# Interface review of a minibinder for TraJ

The surface covered by this binder was a long, mostly helical face of the conjugal transfer protein TraJ from Methyloglobulus sp. Leucines and isoleucines ran down its middle, with aromatic side chains at one end and charged ones along an edge. All structures and binding effects described here were computational predictions, not measurements.

Target sequence: MNNDSTSNRKTTTPIKVCCTPDERQTLIEKAGQCGLSVSNFMRTVGLGIGVVSIVDHRKVDELVRINGDLGRLGGLLKLWLANEAHFKHISTHGFKDQILATISDIKANQTSLKAIIKQVVKS

Starting binder sequence: MARKRLRRLIAAYADLERSEETFEELEKQFGSGEDDREWLREVKDYLRAILSRLREFIEEAAEEEEE

This is the structural model for those sequences.
């Protein structure tokens, strides 16, 4: 019943990929690590769709932990910044701006790490 | 790890490393033994620990890309 895009794949001429024996073996191994056939792997990567290795769970966990620690650091800075007493013996007008810029940088880097985590998980 | 993701990780590491330098400079604005100086040092050490873990992750990912 579900006559989706795969029916068109069977009637369309396949794309041939010329490669060395070493390239062929590497493609087979990488597809296997993602739990995909070589054909499916190459199509998925070629269309710009992310793939995730079955054995990458520990790398995802490490990035999640790094990102969590970064969030805690940002929170500590925000709490510190909220107490105006910290600034009473600081005469420069740029000090508060430097802390705010640092918080902004931390937040931007958290967003980048989240995007990488999502790409690693998505396949 | 794809090469684009690796480059983004390296950029994040560089940005956070500059933030550590900022904390070092801000720390010097407080006298020795002040609570705020000690607090900034603890924040800096925490960031340094995060950087160390991120660097190890980047090095491992770079080795996989070289195959």
């Amino acid at each position: 019943m579900n006559n989706d895009s795969t029916s068109n794949r069977k009637t369309t001429t396949p794309i041939k990929v010329c490669c060395t024996p070493d390239e062929r073996q590497t493609l087979i191994e990488k597809a296997g690590q993602c739990g995909l056939s070589v054909s499916n792997f190459m199509r998925t990567v070629g269309l710009g769709i992310g793939v995730v290795s079955i054995v990458d769970h520990r790398k995802v966990d490490e990035l999640v932990r790094i990102n969590g620690d970064l969030g805690r650091l940002g929170g500590l800075l925000k709490l510190w910044l909220a107490n105006e007493a910290h600034f009473k013996h600081i005469s420069t007008h740029g000090f508060k701006d430097q802390i705010l810029a640092t918080i902004s940088d931390i937040k931007a880097n958290q967003t980048s790490l989240k995007a990488i985590i999502k790409q690693v998980v998505k396949s | 790890m794809a090469r684009k993701r690796l480059r983004r990780l390296i950029a994040a590491y560089a940005d956070l490393e500059r933030s550590e330098e900022t904390f070092e400079e801000l720390e010097k604005q407080f006298g020795s033994g002040e609570d705020d100086r000690e607090w900034l040092r603890e924040v800096k050490d925490y960031l340094r620990a995060i950087l160390s873990r991120l660097r190890e992750f980047i090095e491992e990912a770079a080795e996989e890309e070289e195959e």

The 67-residue binder laid two helices, joined by a loop, along this face. Each trial made a pair of swaps in the parent sequence, meaning the best design up to that point, so no swap was seen alone.

## The hydrophobic stripe and its ends

Trial 1 made p.Phe30Trp + p.Ile50Lys, and for this variant we expected far weaker binding than for the parent sequence. No reliable pose emerged. The binder's loop residue Phe30 had rested against target Trp80, Ile90 and Phe95, and its Ile50, in the second helix, against target Asp69 and Leu70. Lysine might have paired with the aspartate, but plausibly brought charge too near the leucine. Tryptophan may also have crowded the loop.

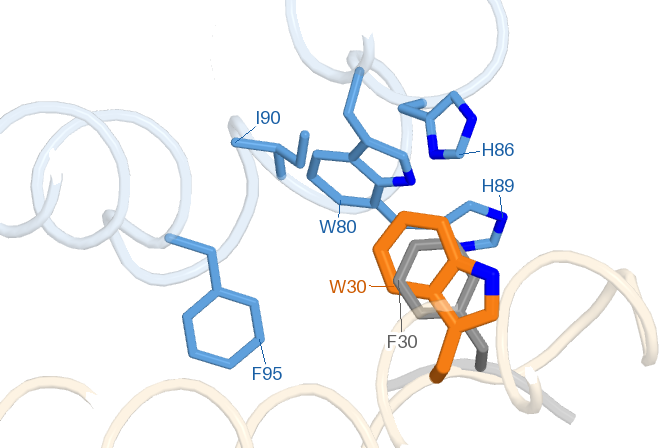
Close-up of p.Phe30Trp near target Trp80, Ile90 and Phe95, with the old side chain gray, the new one orange and target residues blue. Dashes in these pictures mark polar contacts in a single prediction; the text goes by what most predictions agree on, which may be fewer bonds.

Following p.Leu16His + p.Val43Tyr in trial 2, the binder was predicted to bind much more weakly, and its placement became uncertain. Its Leu16, in the first helix, had met target Leu70 and Asn109, while its Val43, in the second, had met target Leu73. A polar ring and a much bulkier one probably fitted this aliphatic stripe poorly.

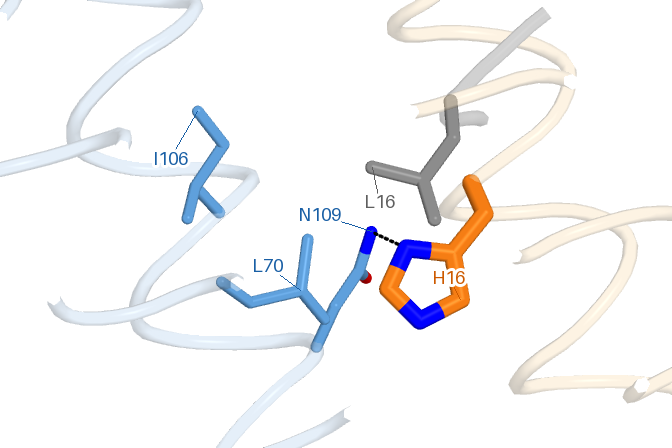
Close-up of p.Leu16His with target Leu70, Ile106 and Asn109.

With p.Arg5His + p.Ile50Gly in trial 3, predicted affinity fell steeply. The model could not settle on a pose. Binder Arg5, early in the first helix, had lain along target Ile116 and Gln119. Glycine seemed the likelier culprit, since it removed the side chain facing target Leu70 and tends to destabilize helices.

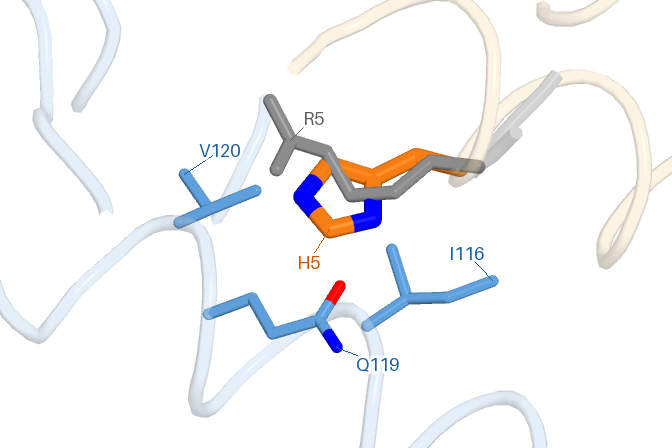
Close-up of p.Arg5His, overlaid on the parent's pose, with target Ile116, Gln119 and Val120.

In trial 4, p.Leu9Phe + p.Phe57Trp appeared to compromise predicted binding severely. Binder Phe9 kept the leucine's contact with target Ile116 and added Leu63 and Leu113. In the second helix, Trp57 retained target Lys59 and Leu63 but left Glu62. Farther away, binder Tyr46 lost a hydrogen bond to target Asp69, binder Phe30 left target Phe95, and binder Asp15 approached the like-charged target Asp105. Enlarging both residues beside target Leu63 may have shifted the whole binder.

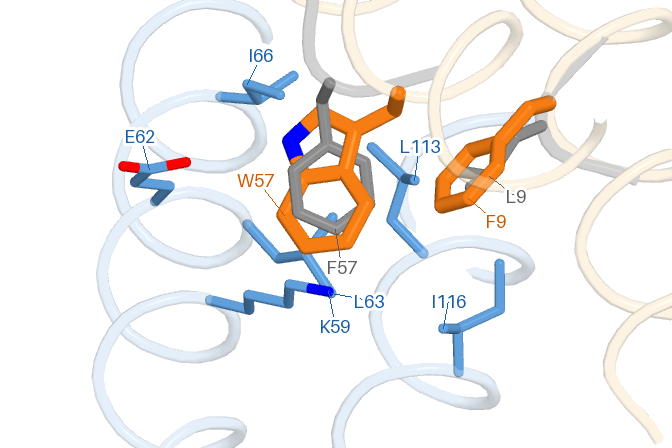
Close-up of p.Leu9Phe + p.Phe57Trp with target Lys59, Glu62, Leu63, Leu113 and Ile116.

## The charged edge and the adjoining helix

Carrying p.Tyr46Glu + p.Leu54Phe in trial 5, the design was probably a weaker binder than the parent sequence, according to the prediction. Binder Tyr46, midway along the second helix, had hydrogen-bonded to target Asp69 and Arg72 while covering Leu73 and Leu76. Glutamate offered only a salt bridge to Arg72. Binder Phe54 stayed on target Ile66 and reached Leu113, but these gains apparently did not repay the loss of the tyrosine ring.

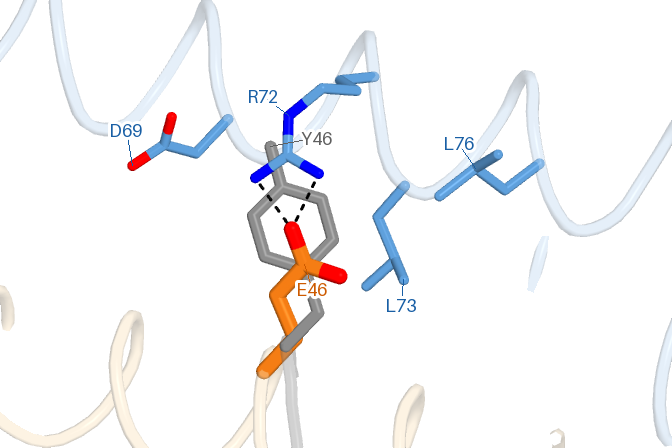
Close-up of p.Tyr46Glu with target Asp69, Arg72, Leu73 and Leu76.

For trial 6, p.Ile50Phe + p.Arg53His, we expected binding far below that of the parent sequence. No dependable complex was obtained. Binder Arg53 had formed salt bridges with target Glu62 and Asp69 and leaned on Ile66. Histidine is shorter and mostly uncharged, while phenylalanine may have been too large beside target Leu70. Their effects could not be separated.

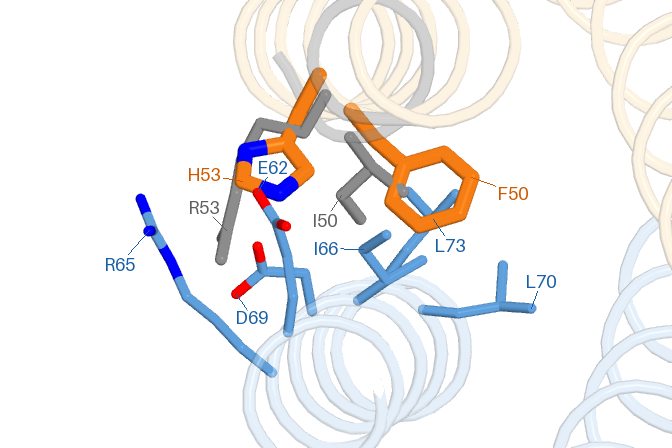
Close-up of p.Ile50Phe + p.Arg53His with target Glu62, Ile66, Asp69 and Leu70.

After p.Leu16Asn + p.Arg53Glu in trial 7, modelled binding was much weaker, with the pose unresolved. Asparagine put a polar amide where the binder's leucine had covered target Leu70. Glutamate brought negative charge toward target Glu62 and Asp69, where repulsion was likely.

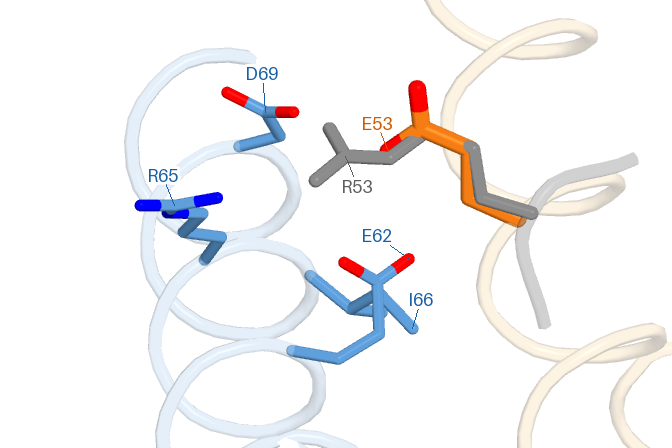
Close-up of p.Arg53Glu, overlaid on the parent's pose, with target Glu62, Arg65, Ile66 and Asp69.

When the binder carried p.Arg8Tyr + p.Leu9His in trial 8, its computed affinity dropped sharply. It had no trustworthy position on the target. Both original residues, neighbors in the first helix, had touched target Ile116. Rigid, partly polar rings may have covered it less well than leucine and the flexible stem of arginine.

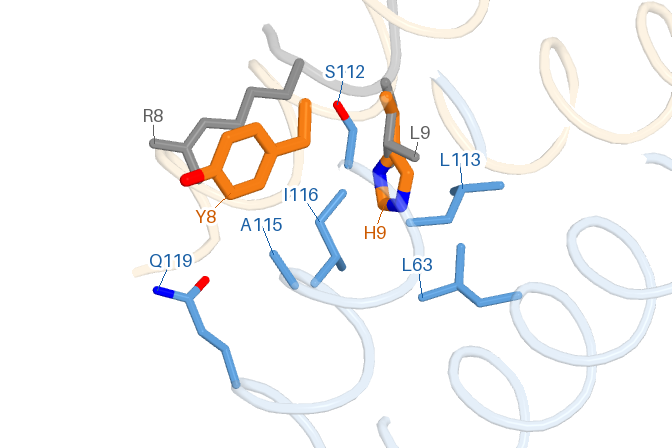
Close-up of p.Arg8Tyr + p.Leu9His with target Leu63, Leu113 and Ile116.

Trial 9, p.Leu40Arg + p.Arg53Lys, appeared to do great harm to predicted binding, and the docking was uncertain. The old contacts explained little: binder Leu40 had no steady target partner, and lysine preserved the charge facing target Glu62 and Asp69. Arginine at position 40 might have disturbed the binder's own packing.

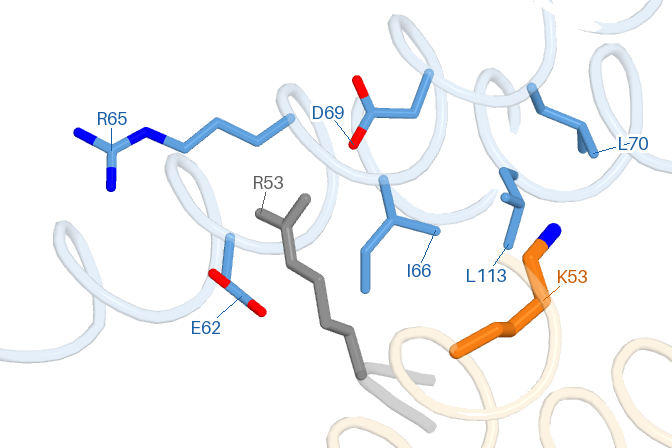
Close-up of p.Arg53Lys, overlaid on the parent's pose, with target Glu62, Ile66 and Asp69.

## The aromatic patch and the acidic pair

With p.Phe30Tyr + p.Glu67Gln, the trial 10 design was predicted to bind about as well as the parent sequence, which was retained. Binder Tyr30 kept target Trp80 and Ile90, lost Phe95 and hydrogen-bonded to the backbone of His86, perhaps an even trade. The binder's last residue made no lasting target contact in either form.

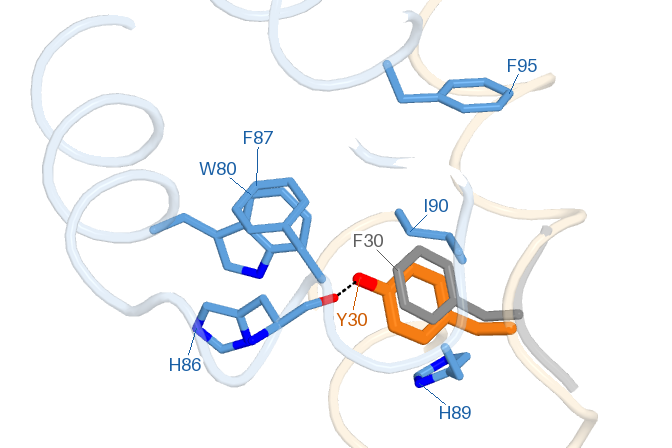
Close-up of p.Phe30Tyr with target Trp80, His86, Ile90 and Phe95.

For the p.Thr22Ile + p.Arg53Ile variant of trial 11, we expected much weaker binding than the parent's. No convincing pose was found. Binder Thr22, in the first helix, had only grazed target Gln98 and Thr102. Isoleucine at position 53 placed a branched, nonpolar group by target Glu62 and Asp69, possibly shielding them from water without offering a polar partner.

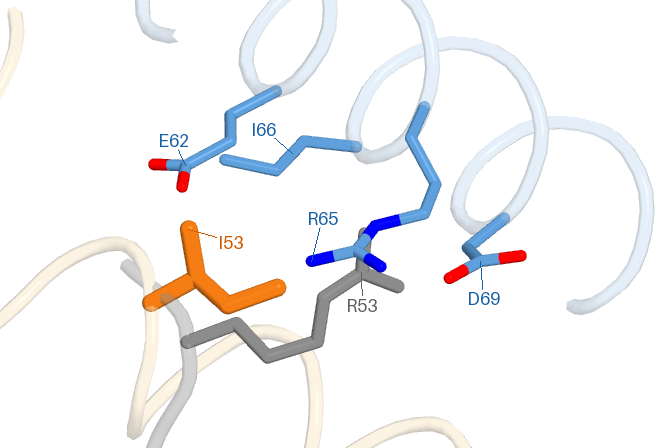
Close-up of p.Arg53Ile with target Glu62, Arg65, Ile66 and Asp69.

Following p.Asp36Asn + p.Trp39Phe in trial 12, the binder was predicted to bind far more strongly, and this became the parent sequence. Both positions lay early in the second helix. Binder Asp36 had touched target Trp80 and hydrogen-bonded to His86. Asn36 hydrogen-bonded to Trp80 and the His86 backbone, and also reached Phe95. Binder Trp39 had met only target Trp80, whereas Phe39 added Leu76 and Leu77.

Nearby, binder Asp35 gained target Trp80 and binder Val43 gained target Leu77, although binder Tyr46 left target Leu76. A neutral amide and a smaller ring together seemed to seat this end more snugly.

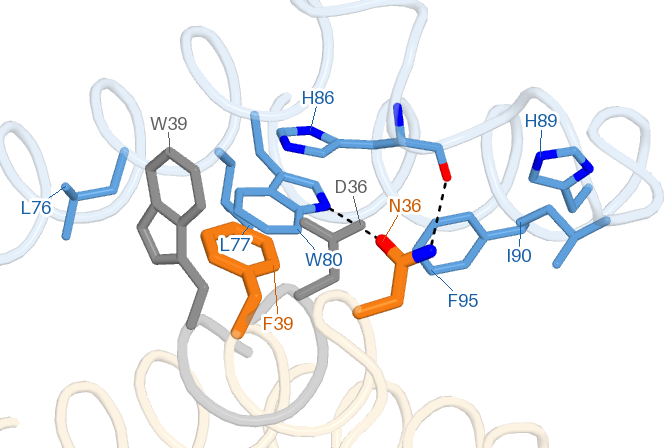
Close-up of p.Asp36Asn + p.Trp39Phe with target Leu76, Leu77, Trp80, His86 and Phe95.

With p.Phe30Ile + p.Phe39Tyr in trial 13, predicted affinity fell. Binder Ile30 kept target Phe95 but lost Ile90. Binder Tyr39 stayed on target Trp80 and hydrogen-bonded to the Leu76 backbone, but gave up packing against Leu76 and Leu77. The new bond apparently did not make up for the nonpolar contact lost at the two positions.

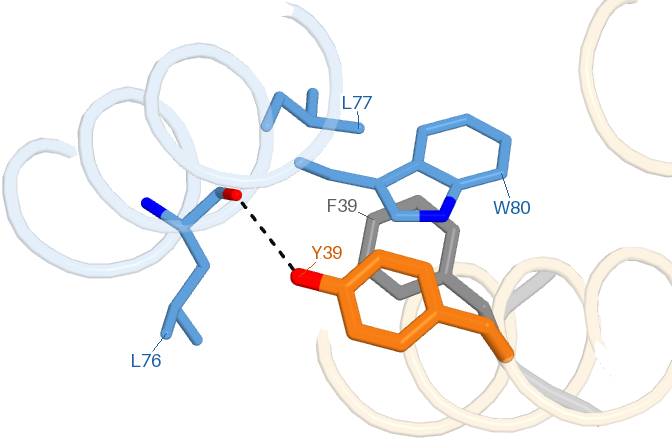
Close-up of p.Phe39Tyr with target Leu76, Leu77 and Trp80.

In trial 14, p.Arg53His + p.Ala61Tyr appeared neutral for predicted binding, and the parent sequence stayed. Binder His53 still touched target Ile66 but lacked the salt bridges to Glu62 and Asp69, while binder Tyr61 found no steady partner. The bridges therefore looked dispensable in this background. That cast suspicion on p.Ile50Phe in trial 6, although the parent had changed since then.

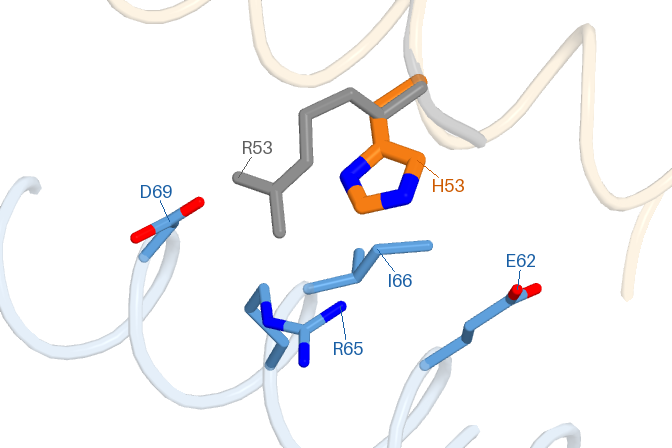
Close-up of p.Arg53His with target Glu62, Arg65, Ile66 and Asp69.

## The helix tips and the connecting loop

Carrying p.Arg5Glu + p.Phe57Val in trial 15, the design was a stronger binder in the prediction and became the parent sequence. Binder Glu5 touched target Ile116 and Gln119, where arginine had most recently touched Ile116 and Val120. Binder Met1 picked up target Val120. Binder Val57 kept the phenylalanine's partners, target Lys59, Glu62 and Leu63. Such similar contacts did not clearly explain the gain, though less bulk at position 57 was consistent with trial 4.

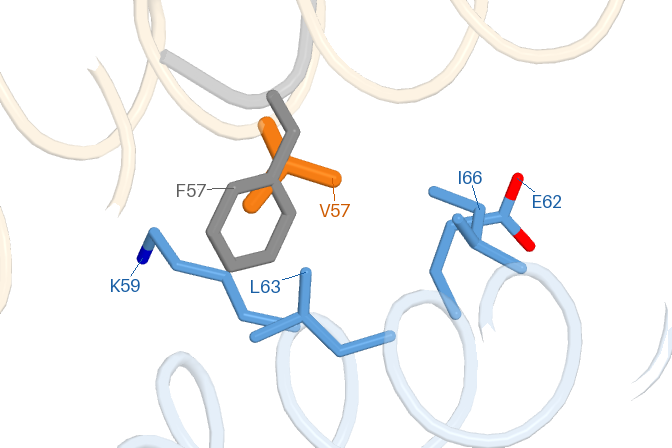
Close-up of p.Phe57Val with target Lys59, Glu62, Leu63 and Ile66.

For p.Phe30Tyr + p.Glu60Arg in trial 16, we expected weaker binding than for the parent sequence. Binder Tyr30 kept target Ile90 and Phe95, without the hydrogen bond seen in trial 10. Binder Glu60 had brushed target Lys59, whereas Arg60 made no lasting contact. Since tyrosine had been tolerated earlier, reversing the charge near that lysine was a plausible cause, but an unproven one.

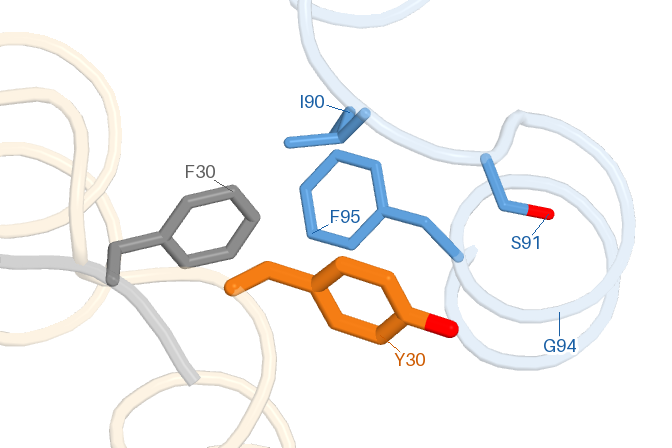
Close-up of p.Phe30Tyr with target Ile90, Ser91, Gly94 and Phe95.

## The interface as a whole

The best design came from trial 15 and carried p.Arg5Glu + p.Asp36Asn + p.Trp39Phe + p.Phe57Val. It was predicted to bind far better than the starting binder, with a confidently modelled interface.

Final binder sequence: MARKELRRLIAAYADLERSEETFEELEKQFGSGEDNREFLREVKDYLRAILSRLREVIEEAAEEEEE

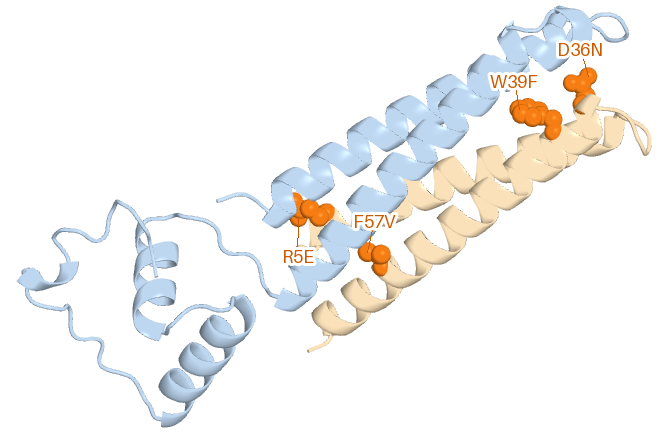
The final complex, with the target pale blue, the binder pale orange and side chains that differ from the start shown as orange spheres.

The predictions favored keeping aliphatic side chains at binder positions 9, 16, 43, 50 and 54, along target Leu63, Ile66, Leu70, Leu73 and Ile116. Around target Trp80, they favored a neutral amide at binder position 36 with phenylalanine at 39, and an aromatic ring at 30. At the opposite end, they favored binder Val57 together with Glu5.

Along the charged edge, the models supported retaining binder Tyr46 over target Asp69 and Leu73, and acidic side chains near target Lys59. Arginine suited binder position 53, though histidine was tolerated in the later background. With every swap judged only as part of a pair, the main things to avoid were added bulk, polar groups or glycine along the central stripe, and like charges facing each other across the interface.